# Recognizing the Sm domain of yeast LSM8

An exposed β-strand poses a double problem: its backbone needs hydrogen-bond partners, while the nonpolar side chains around it need a cover of matching shape. The target here, the Sm domain of the LSM2-LSM8 complex subunit LSM8 from Saccharomyces cerevisiae, presents such a site, bordered by polar groups.

Target sequence: MSATLKDYLNKRVVIIKVDGECLIASLNGFDKNTNLFITNVFNRISKEFICKAQLLRGSEIALVGLIDAE

Starting minibinder, 94 residues: NPPPKPLTVDEAMALIEKLMAEGVDQYEVPEDSPVTHENILKRATKKLRKYLLNTLRKHKNRIEEILKDNPRPFIFIFFLPDDSKRRLNLRAPQ

The binder's first strand pairs with target A62 and V64, its third helix covers target V14, I16 and L63, and its second strand reaches target T4 and T34. Each round applies replacements to the running best, initially this design. All structures and outcomes are computed predictions, and binding has not been measured.

## Round 1: H59W/F74Y/F78W

With H59W/F74Y/F78W, the modelled interface deteriorates sharply. In the running best, helix residue H59 meets target I16, while strand residues F74 and F78 meet target L66 and L63, respectively. Larger rings may crowd these surfaces, but no reliable pose emerges to confirm it.

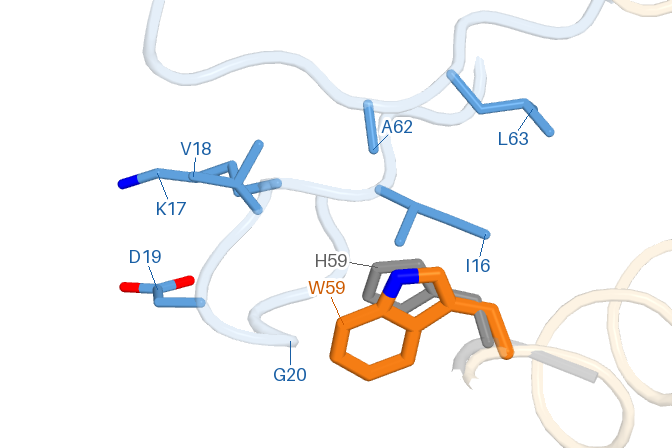
H59W is shown with the old side chain gray, the new one orange, and target residues including I16 and L63 blue. Each close-up shows one of several predicted models, with close polar atoms joined by dashes; the text goes by what most predictions agree on, which may be fewer bonds.

## Round 2: M20E/E65D/I75P

M20E/E65D/I75P is predicted to be strongly deleterious. Originally, M20 in the first helix has no consistent target contact, E65 grazes target R44, and the I75 backbone hydrogen-bonds to target Y8. The variant's placement is uncertain, and these contacts do not single out a cause.

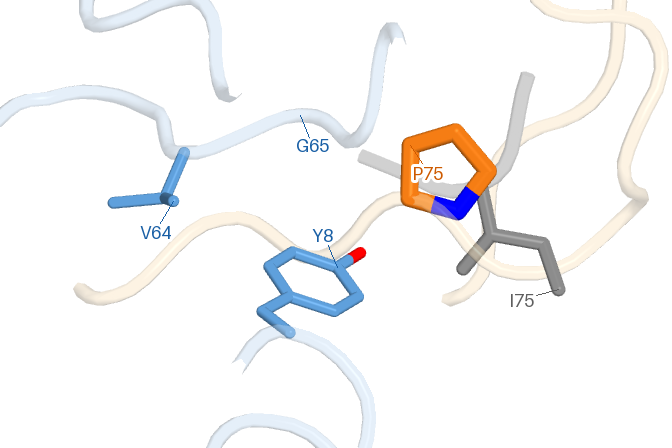
I75P is shown with target Y8, V64 and G65.

## Round 3: K58M/H59D/F79Q

A large predicted deterioration follows K58M/H59D/F79Q. Binder K58 originally bonds to the backbone of target V18, and F79 rests against target G58, I61 and V64. Aspartate and glutamine plausibly suit the nonpolar surroundings poorly, although the new contacts cannot be trusted.

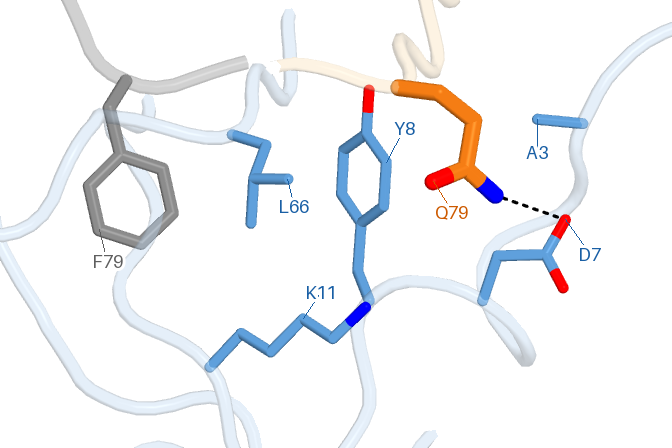
F79Q appears with target A3, Y8 and L66, the old binder overlaid on the new pose.

## Round 4: H59W/I77Y

H59W/I77Y makes the modelled interface much worse. Binder I77 normally pairs its backbone with target V64 and fits against target T4, L5 and Y8. Either larger side chain could obstruct the fit, and no dependable pose remains.

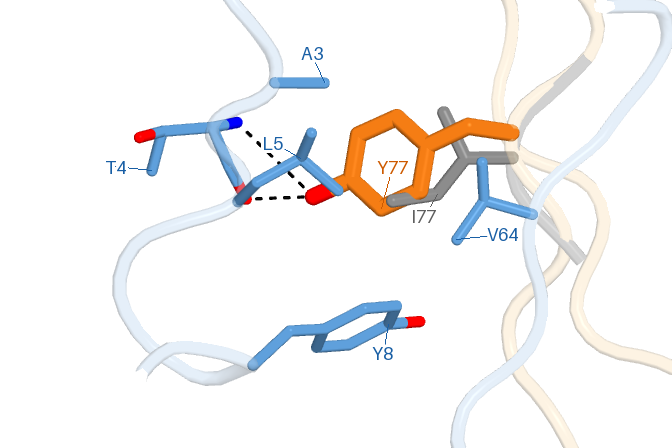
I77Y is shown with target T4, L5, Y8 and V64.

## Round 5: H59T/F78L

The prediction for H59T/F78L is strongly unfavorable. Binder T59 still touches target I16, and both new residues touch target L63. However, K58 loses its bond to target V18, and binder I63 leaves target L63. The smaller side chains may alter how the helix sits.

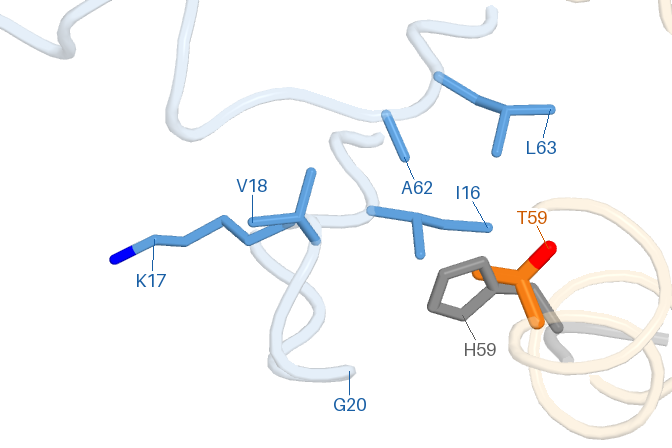
H59T is shown with target I16, V18 and L63.

## Round 6: H59L/F74M/F79W

Under H59L/F74M/F79W, the modelled interface deteriorates greatly. The pose shifts: L59 only skims target I16, M74 moves to target V14, L63 and G65, and W79 trades target I61 and V64 for target N33 and T34. Hydrogen bonds to target A62, V18 and Y8 disappear, suggesting that both strand and helix are unseated.

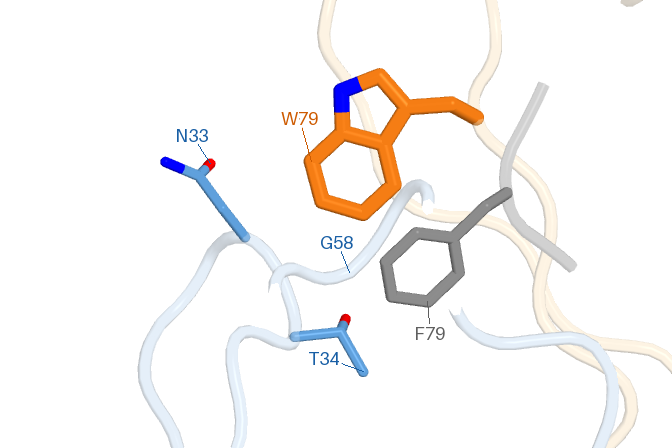
F79W appears with target N33, T34 and G58, the old binder overlaid on the new pose.

## Round 7: T55W/I77D

T55W/I77D is predicted to be highly deleterious, leaving the pose unresolved. Tryptophan adds bulk where T55 brushes target A62 and L63, and aspartate puts a charge where I77 covers target L5 and Y8. Burying that charge would probably be costly.

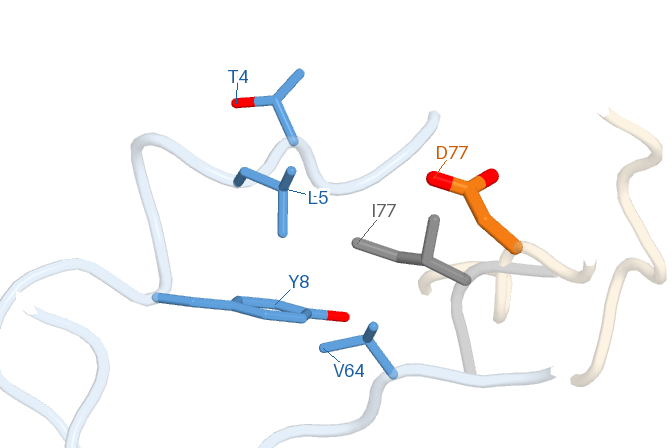
I77D is shown with target L5, Y8 and V64.

## Round 8: I63Y/F76V

The modelled interface suffers badly with I63Y/F76V. Binder I63 and F76 converge on target L63 from helix and strand. Enlarging one while shrinking the other may spoil their joint fit, though no credible pose is available.

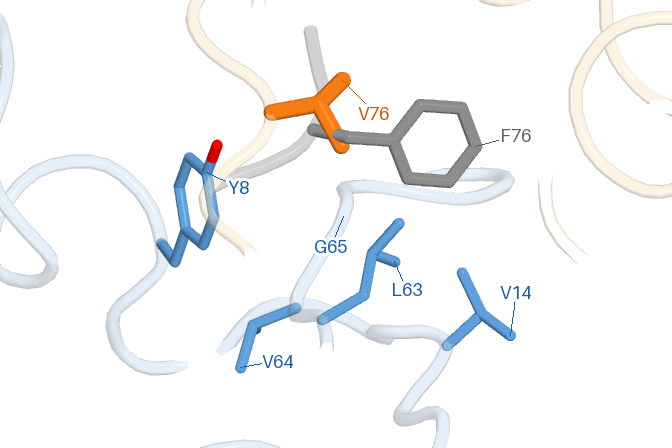
F76V is shown with target V14, L63 and G65.

## Round 9: F76M/K85D

F76M/K85D brings a severe predicted loss and an uncertain pose. It removes the ring lying over target L63 and G65, along with the lysine bonded to target T34. Glycine leaves backbone exposed, which a flat ring may cover better than a flexible methionine.

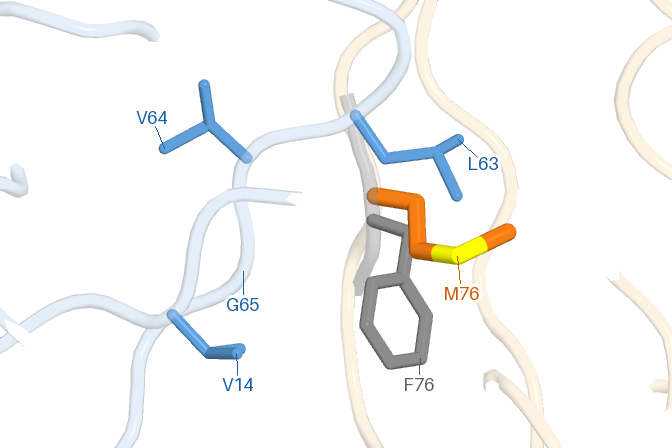
F76M is shown with target L63, V64 and G65.

## Round 10: H59I/F76K

With H59I/F76K, the modelled interface deteriorates steeply, so the starting design remains the running best. A branched side chain replaces the histidine on target I16, and a charge replaces the ring on target L63 and G65. Losing that nonpolar cover may contribute, but the new arrangement is unreliable.

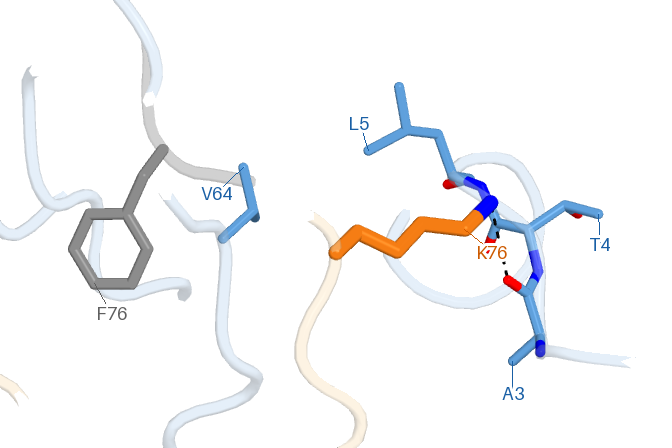
F76K appears with target T4, L5 and V64, the old binder overlaid on the new pose.

## Round 11: F79V/K85L

F79V/K85L is predicted to be beneficial. Binder V79 keeps the backbone pairing with target A62 and contacts target T34 and I61. Binder L85 gives up lysine's hydrogen bond but lies against target A3 and T34. Valine's preference for strands and leucine's nonpolar surface could each help. Both replacements are carried forward.

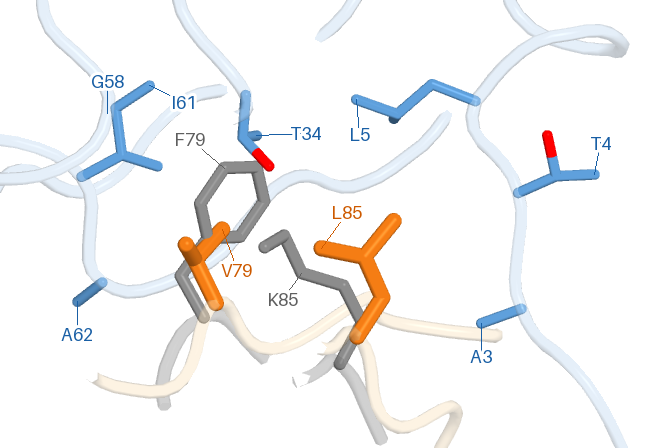
F79V/K85L is shown with target A3, T34, I61 and A62.

## Round 12: E65D/L85I

E65D/L85I is predicted to be neutral and is not kept. Binder D65 gains a salt bridge and a backbone hydrogen bond with target R44, while I85 loses contact with target T34 and I75 loses its bond to target Y8. The gains and losses may cancel.

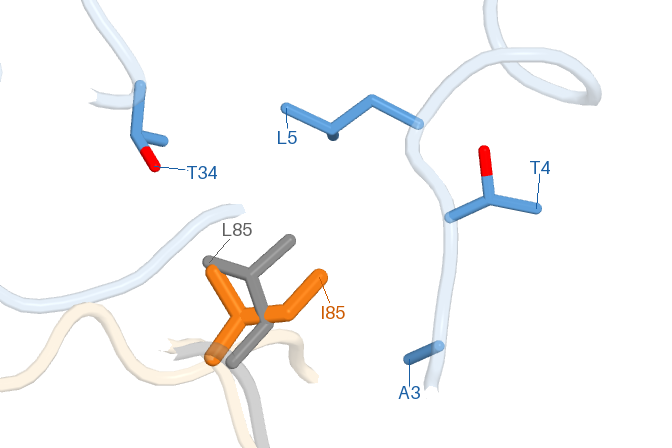
L85I is shown with target A3 and T34.

## Round 13: E65S/I75P

With E65S/I75P, the modelled interface improves, giving a new running best. Binder S65 hydrogen-bonds to target R44, while R62 and D83 gain bonds to target G20 and N33, respectively. Binder P75 retains the backbone bond to target Y8, as proline's carbonyl can still accept one. Proline is therefore tolerated here, which casts suspicion on M20E in round 2, although the backgrounds differ.

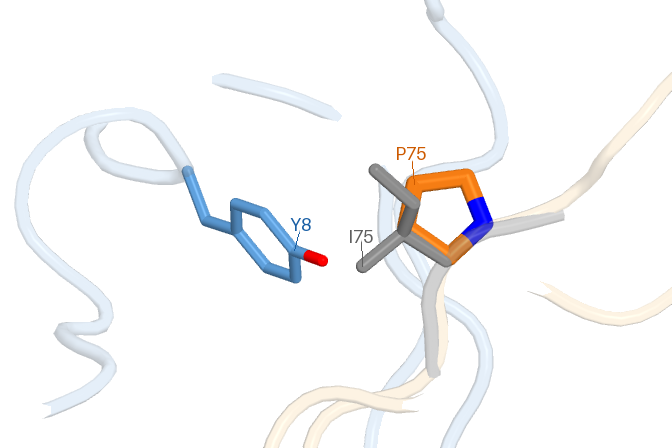
I75P is shown with target Y8.

## Round 14: N70E/R87E

N70E/R87E leaves the modelled interface about as good as before and is not retained. Old and new side chains alike only graze the target, binder position 70 at target I67 and position 87 at target A3. Their charges probably remain solvated.

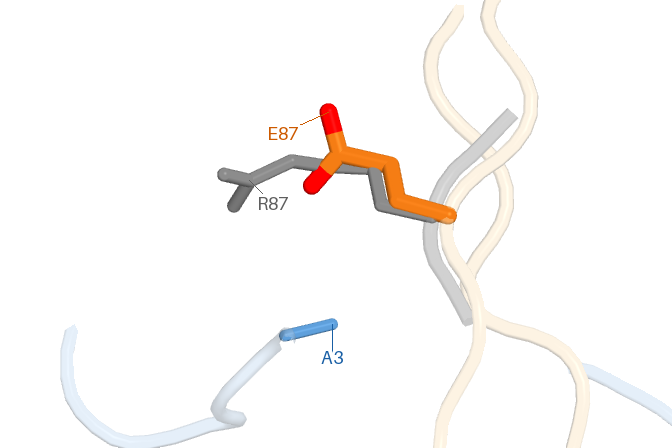
R87E is shown with target A3.

## Round 15: T55W/I66S/R72I

T55W/I66S/R72I is predicted to be severely deleterious, with no trustworthy pose. In the running best, I66 covers target V14, I16 and R44, and loop residue R72 bonds to the backbone of target L66 and I67. Lost packing, lost hydrogen bonds or tryptophan's bulk could be responsible.

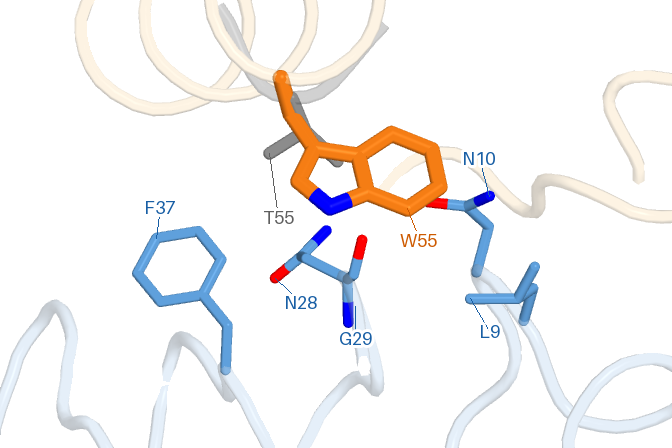
T55W appears with target L9, N28 and F37, the old binder overlaid on the new pose.

## Round 16: L48Q/R86F/R87E

L48Q/R86F/R87E improves the modelled interface, and all are carried forward. Binder E87 now hydrogen-bonds to target Y8, and P75 pairs with the backbone of target L66. Binder Q48 makes no lasting target contact, and F86 merely brushes target A3. Since R87E was also part of the neutral round 14, its companions may act indirectly, but the contacts do not show how.

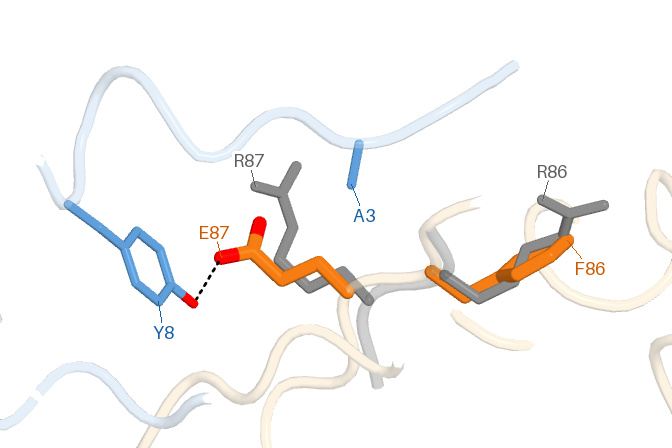
R86F/R87E is shown with target A3 and Y8.

## Round 17: R62I/R72D/V79F

With R62I/R72D/V79F, the modelled interface deteriorates. Removing the arginines removes their bonds to the backbone of target G20 and I67. Binder F79 reaches further, to target L5, L36 and V64, yet P75 loses its bonds to target Y8 and L66. Wider packing apparently does not compensate.

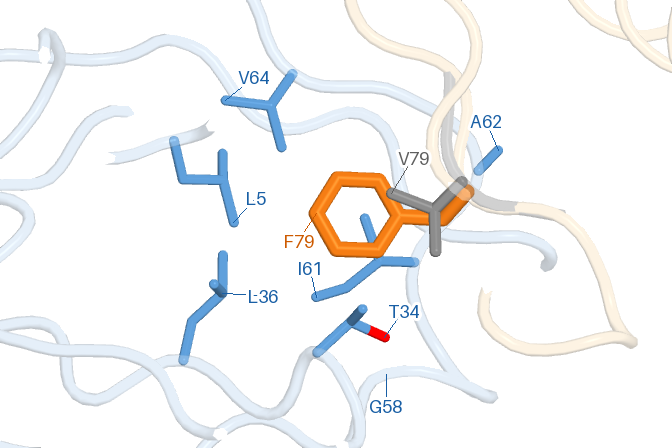
V79F is shown with target L5, L36, I61 and V64.

## Round 18: R62I/V79F/L85I

R62I/V79F/L85I is predicted to be deleterious. Although binder R72 is retained, the bonds to target G20, Y8 and L66 again disappear, and I85 loses leucine's backbone pairing with target A3. The repeated pattern suggests R62I, V79F or both as the cause.

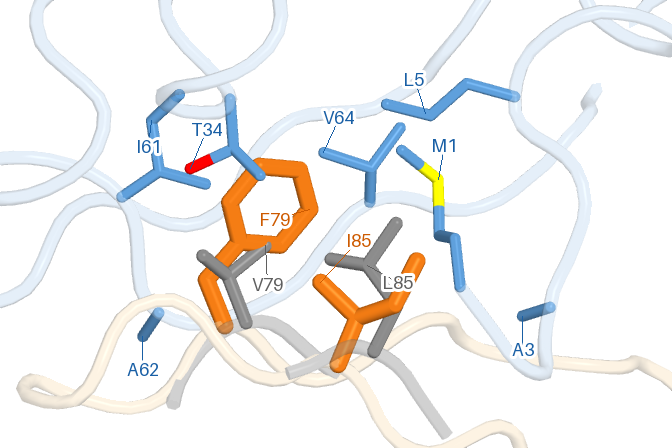
V79F/L85I is shown with target A3, L5, T34 and I61.

## What this target wants from a binder

The best design comes from round 16. It carries L48Q/E65S/I75P/F79V/K85L/R86F/R87E, and its confidently predicted interface ranks far above the starting one.

Final sequence: NPPPKPLTVDEAMALIEKLMAEGVDQYEVPEDSPVTHENILKRATKKQRKYLLNTLRKHKNRIESILKDNPRPFPFIFVLPDDSLFELNLRAPQ

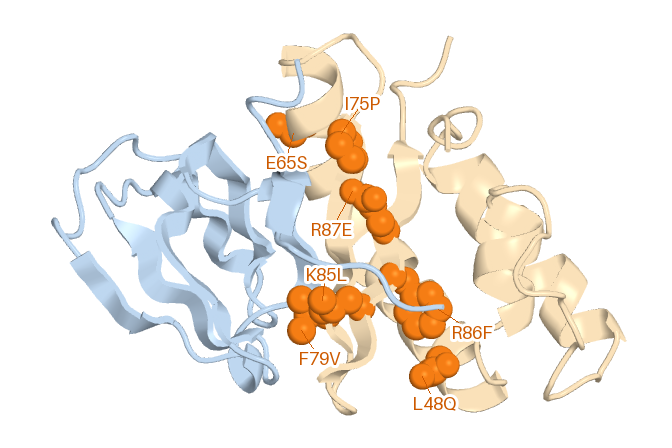
The final complex has the target pale blue, the binder pale orange, and side chains that differ from the start as orange spheres.

The predictions favor a binder strand paired with target A62, V64 and L66, carrying phenylalanines at 74, 76 and 78, isoleucine at 77 and compact valine at 79, with proline accepted at 75. Beside it, they favor leucine at binder position 85 and a helix that places H59, I63 and I66 over the patch formed by target V14, I16 and L63.

Around this core, they favor polar partners: binder K58, R62 and R72 for the target backbone, S65 and D69 for target R44, D83 for target N33, and E87 for target Y8. They disfavor charges or larger rings in the core, loss of the ring at binder position 76, and removal of the arginines that bond to the target backbone. Because the replacements come in groups, each single-position preference remains an inference.